# Varying an antibody Fv against an Imm33 domain protein

The target is a bacterial immunity protein Imm33 domain-containing protein.

Target sequence: MLWNFWNAWKIRKGIKKPIIFIENAGGCICTKSIFNGKTPIKWCFRVKSVAPEDNGWRFIGKSDSESYINIAENNVFLDFNTLANIDPSILMLYNMPVGTDLYIVKDKGKIRFFKTGTKEEIEIDYRSL

Starting Fv, numbered sequentially along each chain: VH: EVQLVQSGAEVKKPGASVKVSCKASGYLSNQLAIHWVRQAPGQGLEWIGYIHPTTGDITYARKFQGRVTMTADTSTSTVYMELSSLRSEDTAVYYCARASPQDMDAFAYWGQGTLVTVSS VL: DVQVTQSPSSLSASVGDRVTITCRSSQSLVNPEGKNELSWYLHKPGKAPQLLIYEASKRASGVPDRFSGSGSGTDFTLTISSLQPEDFATYYCQQGITDHRTFGQGTKVEIK

Backbone model:
């Protein structure tokens, strides 16, 4: 379903307020290329928070080069709910602990998660969300 | 920019141990596995194993299982590879290597190499 | 473990020659996204290996256009369209489909 395409564009443009999926979810960091719709999320990991408002989640896009990622101005801090309105697949990740490091694979409409640097697939149980 | 900087050359006797360090730079310095690869004189590249500094995931090549230990210090963005019970055939240049976000399965970055010489 | 075998073990060539090196895998290198996890490296004595090709056919940053990769599944080829003096080196393929990485045995490209 492409409902998220139009809603994501409106949220990026400030036209529509994001749906709040998780109360007090905190903020996270993604690359500008993700926020601007240039590339889908490919890599996600959770680090220790650097500020009270930071939930530790970090998101890197499929086409992001390392030189791009390493430039601070190419990264944005934003509400986790705002990013979830752009890509709802991150909602499945929210409660996973600091140290989580996952690679996202889209396979025939199914979203699959793999431990980064391994070939181990992680099954996320979202029935408890 | 991303750099992997290794510790200096070592000369060891058979039966000793050696510990080689690899310091990574950049935003992702602790977020990608560091692999170790060696080349003995006249031989090809040989994969030893990896450690992911943040998750703690480790895999060792079967040949080195029981003799290699990898550790990480995320506060200094440094990983270590220790090889014990050294033999003359362990004489080699040891490299650390890391992928980039564009392909996690290819080694885009390499350390300068550390020569380990094992001789009596 | 997944085995990768290179051919030839060595070759002699002149500047300007077209050079072809093959890599054959004991099993398919196609990942769940349909991408081939095969990379090619250049290695000179005293220097670190250099990534040339990733995902079987994509050139790494800064790698000249004369280097190209092709193939899928189990059979792969590195081609140097016009050999330059700096290209005399040993070339390795490497599979990344499993956690246990393996390199081919190498192909030494020598002058004349």
């Amino acid at each position: 379903m492409l409902w998220n395409f139009w809603n994501a564009w409106k949220i990026r443009k400030g036209i529509k307020k994001p749906i709040i999926f998780i109360e007090n979810a905190g903020g996270c960091i993604c690359t500008k290329s993700i926020f601007n719709g240039k590339t889908p999320i490919k890599w996600c990991f959770r680090v220790k928070s650097v500020a009270p408002e930071d939930n530790g989640w970090r998101f890197i896009g499929k086409s992001d080069s390392e030189s791009y990622i390493n430039i601070a101005e190419n990264n944005v801090f934003l509400d986790f709910n705002t990013l979830a309105n752009i890509d709802p697949s991150i909602l499945m990740l929210y409660n996973m602990p600091v140290g989580t490091d996952l690679y996202i694979v889209k396979d025939k409409g199914k979203i699959r998660f793999f431990k980064t640097g391994t070939k181990e697939e992680i099954e996320i149980d979202y029935r408890s969300l | 920019e991303v750099q992997l900087v290794q510790s200096g050359a070592e000369v060891k006797k058979p039966g000793a141990s050696v510990k080689v360090s690899c310091k990574a730079s950049g935003y992702l310095s602790n977020q990608l596995a560091i692999h170790w690869v060696r080349q003995a004189p006249g031989q090809g590249l040989e994969w030893i194993g990896y450690i992911h500094p943040t998750t703690g995931d480790i895999t060792y090549a079967r040949k080195f299982q029981g003799r290699v230990t990898m550790t990480a210090d995320t506060s200094t963005s440094t990983v270590y590879m220790e090889l014990s019970s050294l033999r003359s055939e362990d004489t080699a240049v040891y490299y650390c290597a890391r992928a980039s976000p564009q392909d996690m399965d290819a080694f885009a970055y390499w350390g300068q190499g550390t020569l380990v010489t094992v001789s009596s | 473990d997944v085995q990768v075998t290179q051919s030839p073990s060595s070759l002699s060539a002149s500047v300007g020659d077209r050079v072809t090196i093959t890599c054959r895998s004991s099993q398919s290198l196609v990942n769940p996204e349909g991408k081939n996890e095969l990379s090619w490296y250049l290695h000179k004595p005293g220097k670190a290996p250099q990534l040339l090709i990733y995902e079987a056919s994509k050139r790494a940053s800064g790698v000249p256009d004369r280097f190209s990769g092709s193939g899928s599944g189990t059979d792969f080829t590195l081609t140097i369209s016009s050999l330059q003096p700096e290209d005399f080196a040993t070339y390795y393929c490497q599979q990344g489909i499993t956690d246990h990485r393996t390199f081919g045995q190498g192909t030494k490209v020598e002058i004349k």

Nothing here was measured in an assay; the structures and all effects on binding are a model's predictions.

## Round 1: VL Pro32 to Leu

VL Pro32, in CDR-L1, only grazes the target's Val105, Asp107, Arg112 and Phe114. What happens with leucine in its place?

The mutation is predicted to boost binding greatly, and this variant becomes the incumbent, the design on which further mutations are made. Leucine settles against target Val105 and Phe114, probably covering a hydrophobic patch that proline could hardly reach. Elsewhere, CDR-H2 gains contacts with target Gly99, Asp101 and Thr118, while VH Tyr27 loses a backbone hydrogen bond to target Asn70.

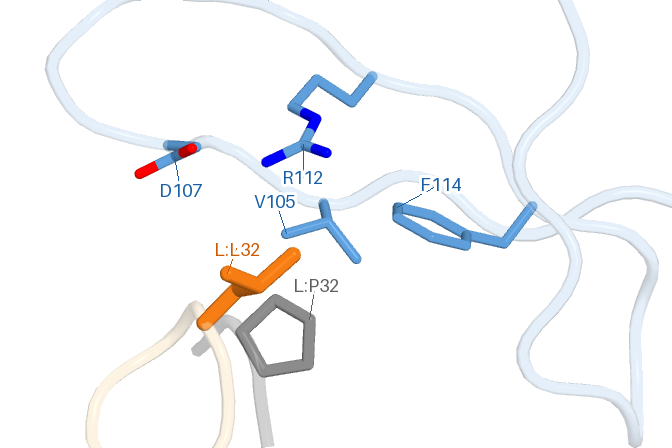
VL Pro32 (gray) to Leu (orange), with target Val105, Asp107, Arg112 and Phe114 in blue. These views use one predicted model apiece and draw its polar contacts as dashes; the text follows the consensus of the predictions, so the two can differ.

## Round 2: VH Gln31 to Tyr

VH Gln31, in CDR-H1, lies against target Trp43 and Phe45. How does tyrosine fare beside these aromatic rings?

It is computed to be unfavorable, so glutamine stays. Tyrosine keeps both neighbors and also reaches target Val47. The added contact brings no benefit, perhaps because the large, rigid ring is awkward to accommodate.

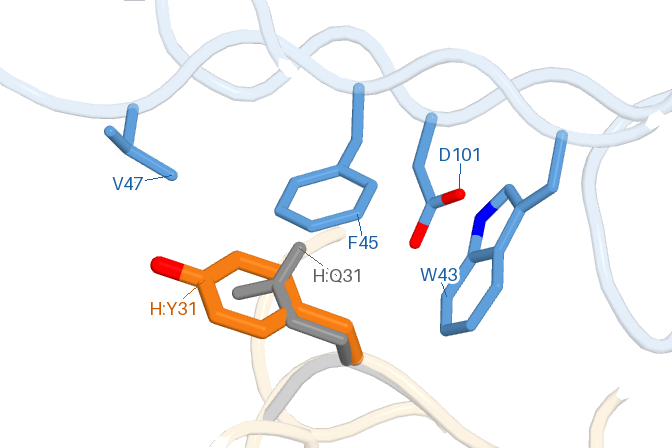
VH Gln31 to Tyr, with target Trp43, Phe45 and Val47.

## Round 3: VH Leu28 to Val

In the same loop, VH Leu28 touches target Trp43, Phe45 and Glu66. What does a shorter hydrophobic side chain do here?

Valine is predicted to diminish binding and is dropped. It still meets the target's aromatic pair but trades Glu66 for Ile69, and VH Tyr27 regains its bond to target Asn70. Branching close to the backbone, valine probably fills this space less well than leucine.

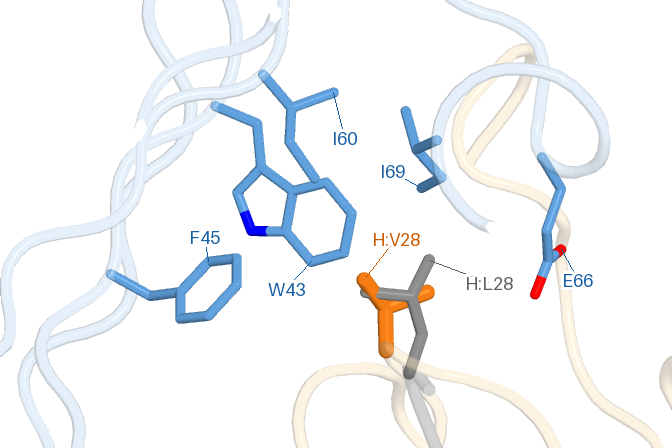
VH Leu28 to Val, with target Trp43, Phe45, Glu66 and Ile69.

## Round 4: VH Thr54 to Leu

VH Thr54, in CDR-H2, rests against target Gly99. How does the larger, nonpolar leucine compare?

The calculation disfavors it, and the incumbent stands. Leucine extends its reach to target Phe45 and Asp101, but among other shifts, VH Tyr50 leaves target Thr118 and VL Leu32 leaves target Val105. The cost may come from placing a greasy group beside a carboxylate that prefers water or polar partners.

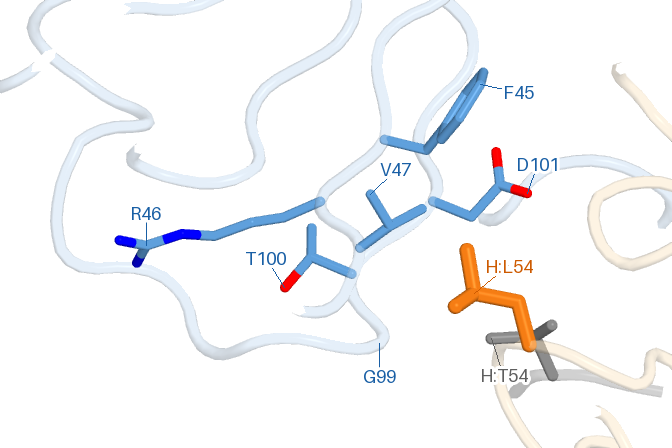
VH Thr54 to Leu, with target Phe45, Gly99 and Asp101.

## Round 5: VH Thr55 to Trp

Next along CDR-H2, VH Thr55 makes only glancing contact with target Gly99 and Asp101. What follows when it becomes tryptophan?

Predicted binding diminishes, so threonine is retained. Tryptophan spreads across target Thr100, Asp101, Leu102 and Lys115 and hydrogen-bonds to the Asp101 backbone. These gains do not explain the result, though shielding charged target residues from water could carry a penalty.

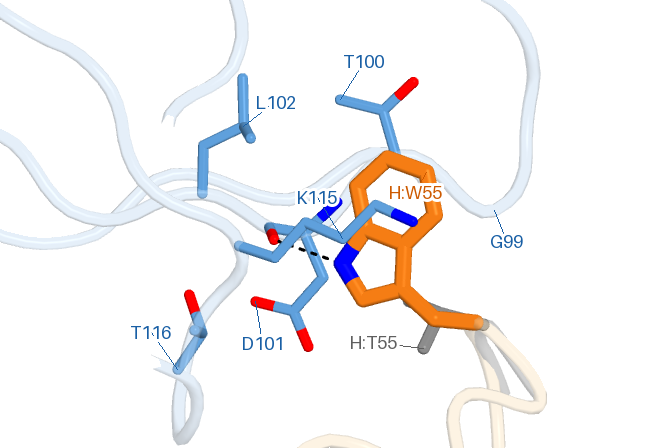
VH Thr55 to Trp, with target Thr100, Asp101, Leu102 and Lys115.

## Round 6: VH His52 to Tyr

VH His52, also in CDR-H2, sits against target Asp101 and hydrogen-bonds to it. What comes of exchanging it for tyrosine, another ring with a polar group?

This mutation is computed to be strongly unfavorable and is discarded. Tyrosine abandons target Asp101 for Thr116 and Gly117, bonding to their backbone, while nearby VH Tyr50 and VH Thr54 lose their target contacts. The compact histidine seems to supply a well-placed bond to the aspartate that the new bonds cannot replace.

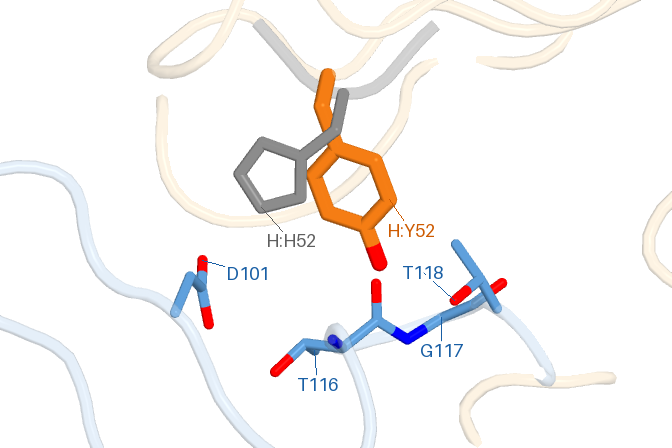
VH His52 to Tyr, with target Asp101, Thr116 and Gly117.

## Round 7: VH Tyr109 to Phe

VH Tyr109, in CDR-H3, both leans on and hydrogen-bonds to target Glu66. Does it matter that phenylalanine lacks the hydroxyl?

Predicted binding is essentially unchanged, and the incumbent keeps tyrosine. The ring contact survives without the hydrogen bond. That bond may be worth little because target Glu66 already has a salt bridge with VH Arg98.

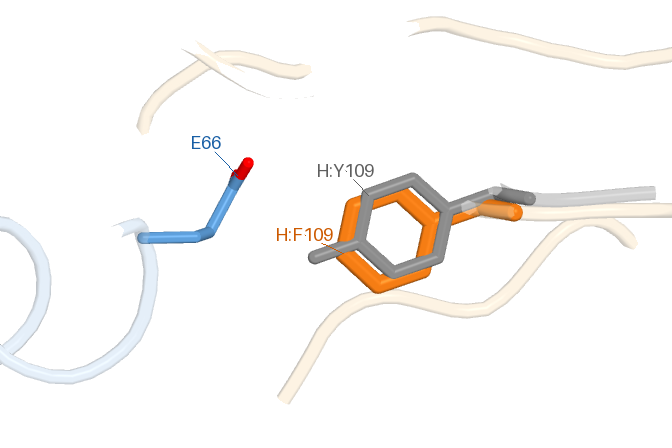
VH Tyr109 to Phe, with target Glu66.

## Round 8: VH Met104 to Thr

VH Met104, in CDR-H3, contacts target Trp43 and Thr116. How does the small, polar threonine do?

The calculation finds little difference, so methionine remains. Threonine touches target Tyr103 instead, and hydrogen bonds involving backbone atoms form between VH Pro101 and target Tyr103 and between VL Arg101 and target Gly117. These may offset the lost hydrophobic contact.

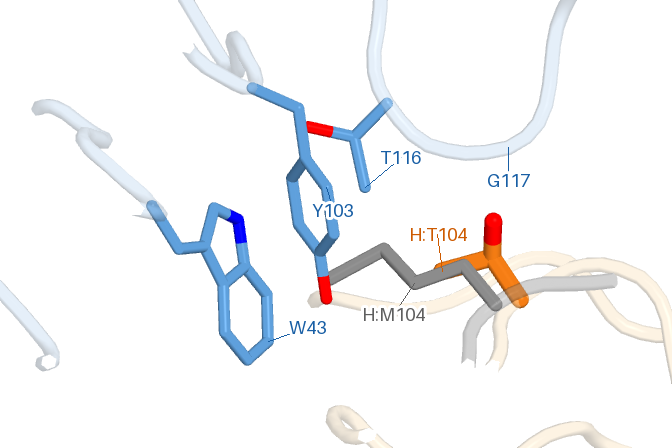
VH Met104 to Thr, with target Trp43, Tyr103 and Thr116.

## Round 9: VH Ala33 to Pro

VH Ala33, in CDR-H1, has no consistent contact with the target. What effect does proline have?

Proline is favored by the calculation and joins VL Leu32 in the new incumbent. Its ring meets target Gly117, and VH Tyr27 now reaches target Phe45. Glycine leaves room for a close approach, and proline's restricted backbone may also steady the loop.

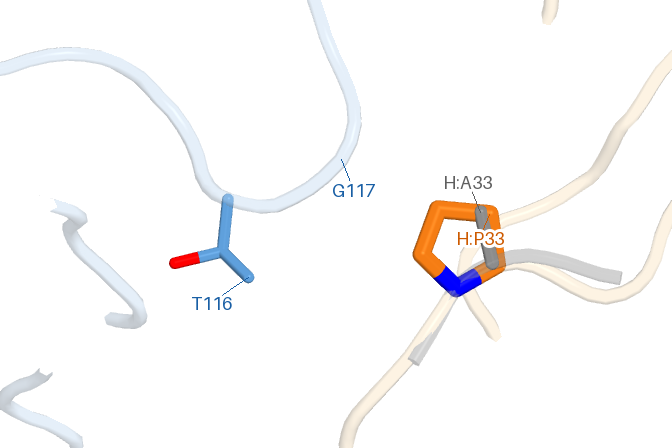
VH Ala33 to Pro, with target Thr116 and Gly117.

## Round 10: VL Ile97 to Tyr

VL Ile97, in CDR-L3, just brushes target Lys119. Does the longer tyrosine change anything?

It is computed to be about neutral and is not adopted. Tyrosine likewise only skims the lysine, suggesting that this side chain lies too far toward the rim to contribute much.

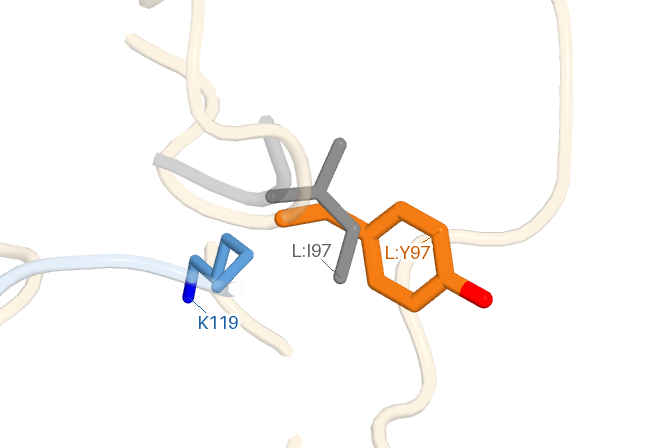
VL Ile97 to Tyr, with target Lys119.

## Round 11: VL Gly96 to Ala

Its neighbor VL Gly96 makes a backbone hydrogen bond to target Lys119. What happens when alanine adds a methyl group?

Binding is predicted to stay about level, and glycine is kept. The backbone bond persists, as it needs no side chain. VL Glu37 gains a salt bridge with target Lys119, while VH Asp57 loses touch with target Thr118 and VL Leu32 with target Val105, so the changes may cancel.

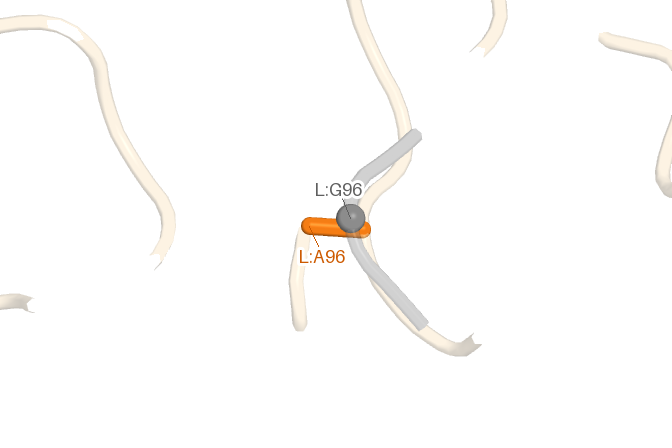
VL Gly96 to Ala, with no target residue near enough to be drawn.

## Round 12: VH Gln31 to Leu

VH Gln31 still lies against target Trp43 and Phe45. How does leucine, nonpolar but similar in size, suit this CDR-H1 site?

The calculation has no real preference, leaving glutamine in place. Leucine holds the same contacts, although VH Leu28 slips off target Phe45. Taken with round 2, this suggests that size and shape matter more here than polarity.

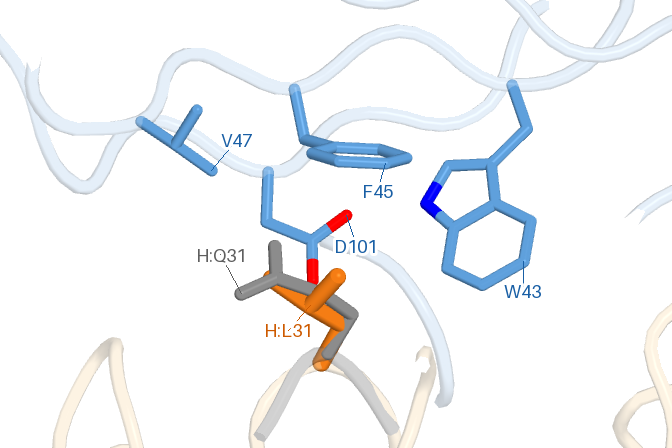
VH Gln31 to Leu, with target Trp43 and Phe45.

## Round 13: VL Asn36 to Asp

VL Asn36, in CDR-L1, makes no lasting contact with the target. What does aspartate's negative charge do there?

The mutation has little computed effect and is left behind. Aspartate also stays clear of the target, so its charge presumably has no close partner across the interface.

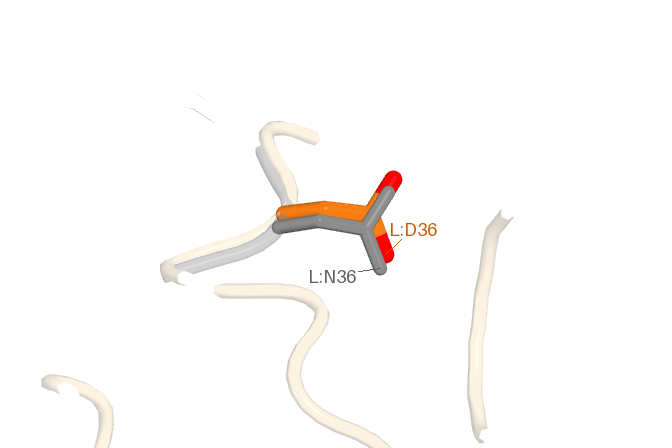
VL Asn36 to Asp, with no target residue close enough to show.

## Round 14: VL Asp99 to Tyr

VL Asp99, in CDR-L3, lies along target Thr118 and Lys119 and hydrogen-bonds to that lysine's backbone. How does tyrosine compare?

It is disfavored by the calculation, and the incumbent holds. Tyrosine touches both residues without making the bond, and VH Tyr27 parts from target Phe45. The missing bond need not be the cause, since a bulky ring may simply fit poorly against this target loop.

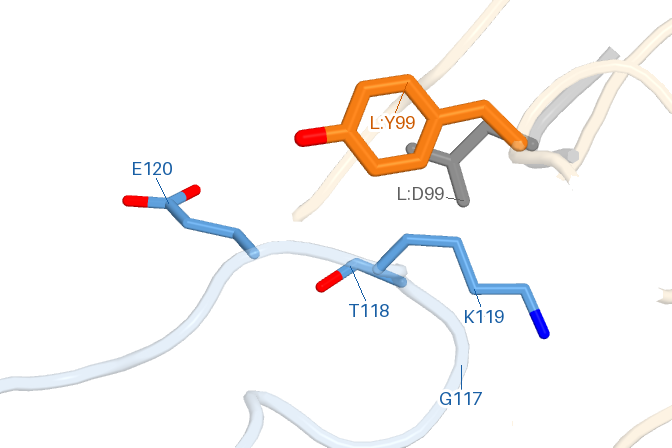
VL Asp99 to Tyr, with target Thr118 and Lys119.

## Round 15: VH Tyr50 to Pro

VH Tyr50, at the start of CDR-H2, contacts target Thr118. What is the result of putting proline there?

Predicted binding hardly moves, and tyrosine stays. Proline makes no stable target contact, and VH Tyr27, VH Asp57 and VL Leu32 lose contacts too. The contacts do not explain why these losses are tolerated.

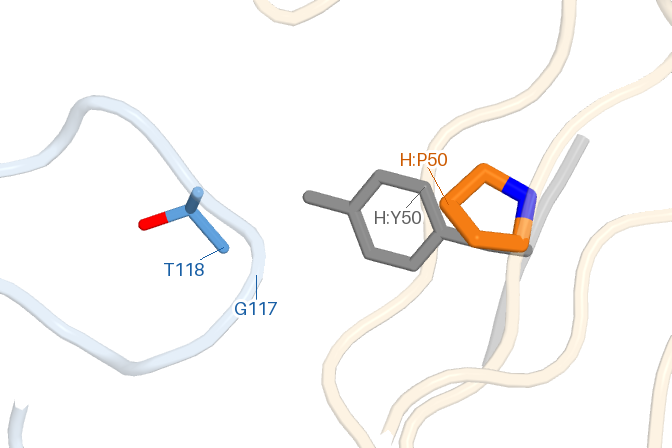
VH Tyr50 to Pro, with target Gly117 and Thr118.

## Round 16: VL Asp99 to Ser

In the incumbent, VL Asp99 still touches target Thr118 and Lys119 and bonds to the latter's backbone. What about the smaller serine?

The change is computed to be roughly neutral, so aspartate remains. Serine loses the bond and keeps only faint contact with target Lys119. The bond therefore looks dispensable, which points to bulk as tyrosine's problem in round 14.

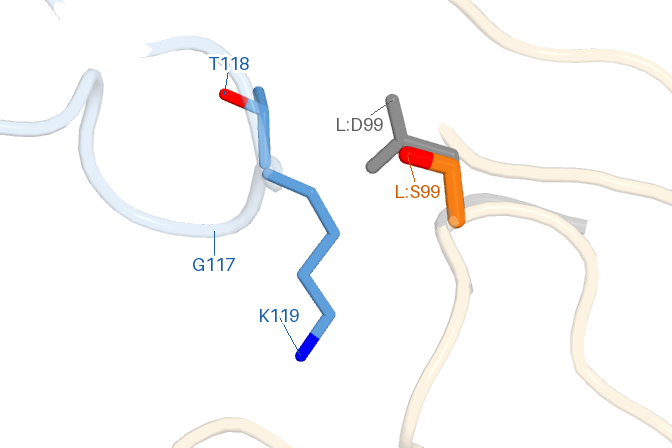
VL Asp99 to Ser, with target Thr118 and Lys119.

## Round 17: VH Met104 to Phe

Back in CDR-H3, VH Met104 rests on target Trp43 and Thr116. How does phenylalanine's ring compare with this flexible chain?

Phenylalanine is predicted to boost binding and enters the incumbent. It keeps both contacts and adds target Lys42 and Tyr103. Target Lys42 gains a backbone hydrogen bond with VH Pro101 but loses its salt bridge with VL Glu33, and VH Asp57 leaves target Thr118. The ring probably helps by engaging target Trp43 and Tyr103 together, where threonine in round 8 exchanged one for the other.

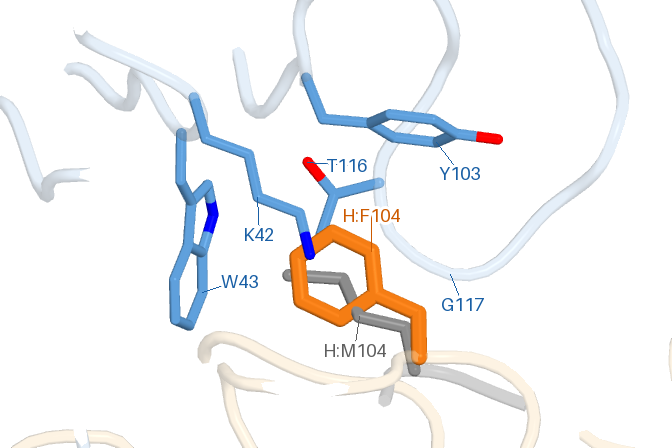
VH Met104 to Phe, with target Lys42, Trp43, Tyr103 and Thr116.

## The resulting design

The best design of the series carries VL Pro32 to Leu, VH Ala33 to Pro and VH Met104 to Phe. It is computed to be far more favorable than the start, and its interface is predicted with confidence.

Final Fv: VH: EVQLVQSGAEVKKPGASVKVSCKASGYLSNQLPIHWVRQAPGQGLEWIGYIHPTTGDITYARKFQGRVTMTADTSTSTVYMELSSLRSEDTAVYYCARASPQDFDAFAYWGQGTLVTVSS VL: DVQVTQSPSSLSASVGDRVTITCRSSQSLVNLEGKNELSWYLHKPGKAPQLLIYEASKRASGVPDRFSGSGSGTDFTLTISSLQPEDFATYYCQQGITDHRTFGQGTKVEIK

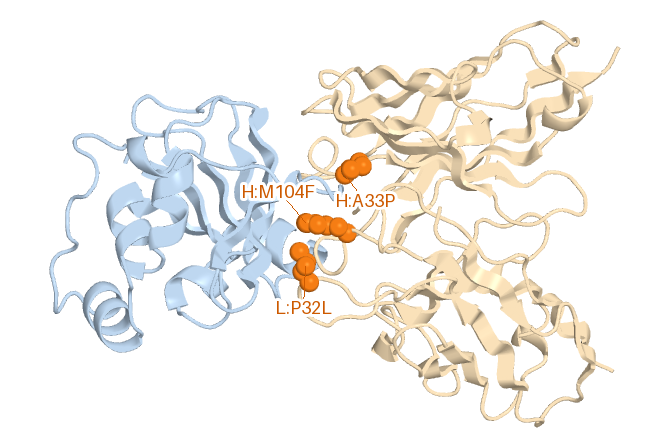
The final complex, with the target pale blue, the binder pale orange and the side chains that differ from the start as orange spheres.

## What this target wants from a binder

The predictions favor well-fitted hydrophobic side chains: leucine at VL 32 against target Val105 and Phe114, phenylalanine at VH 104 against target Trp43 and Tyr103, and leucine at VH 28 against target Trp43 and Phe45. They also favor proline at VH 33 beside target Gly117, and a medium-sized glutamine or leucine at VH 31.

Among the polar contacts varied, VH His52 with target Asp101 appears to matter most, while the hydrogen bonds of VH Tyr109 and VL Asp99 look optional. The modelled interface also has salt bridges from VH Asp57, VH Arg98, VH Asp105 and VL Glu33 to target Lys115, Glu66, Lys119 and Lys62, respectively, though those binder positions were never varied.

The predictions argue against tyrosine at VH 52 above all, against shortening VH Leu28, and against leucine at VH 54 or large aromatic rings at VH 31, VH 55 and VL 99, even where the bigger side chain touches more of the target.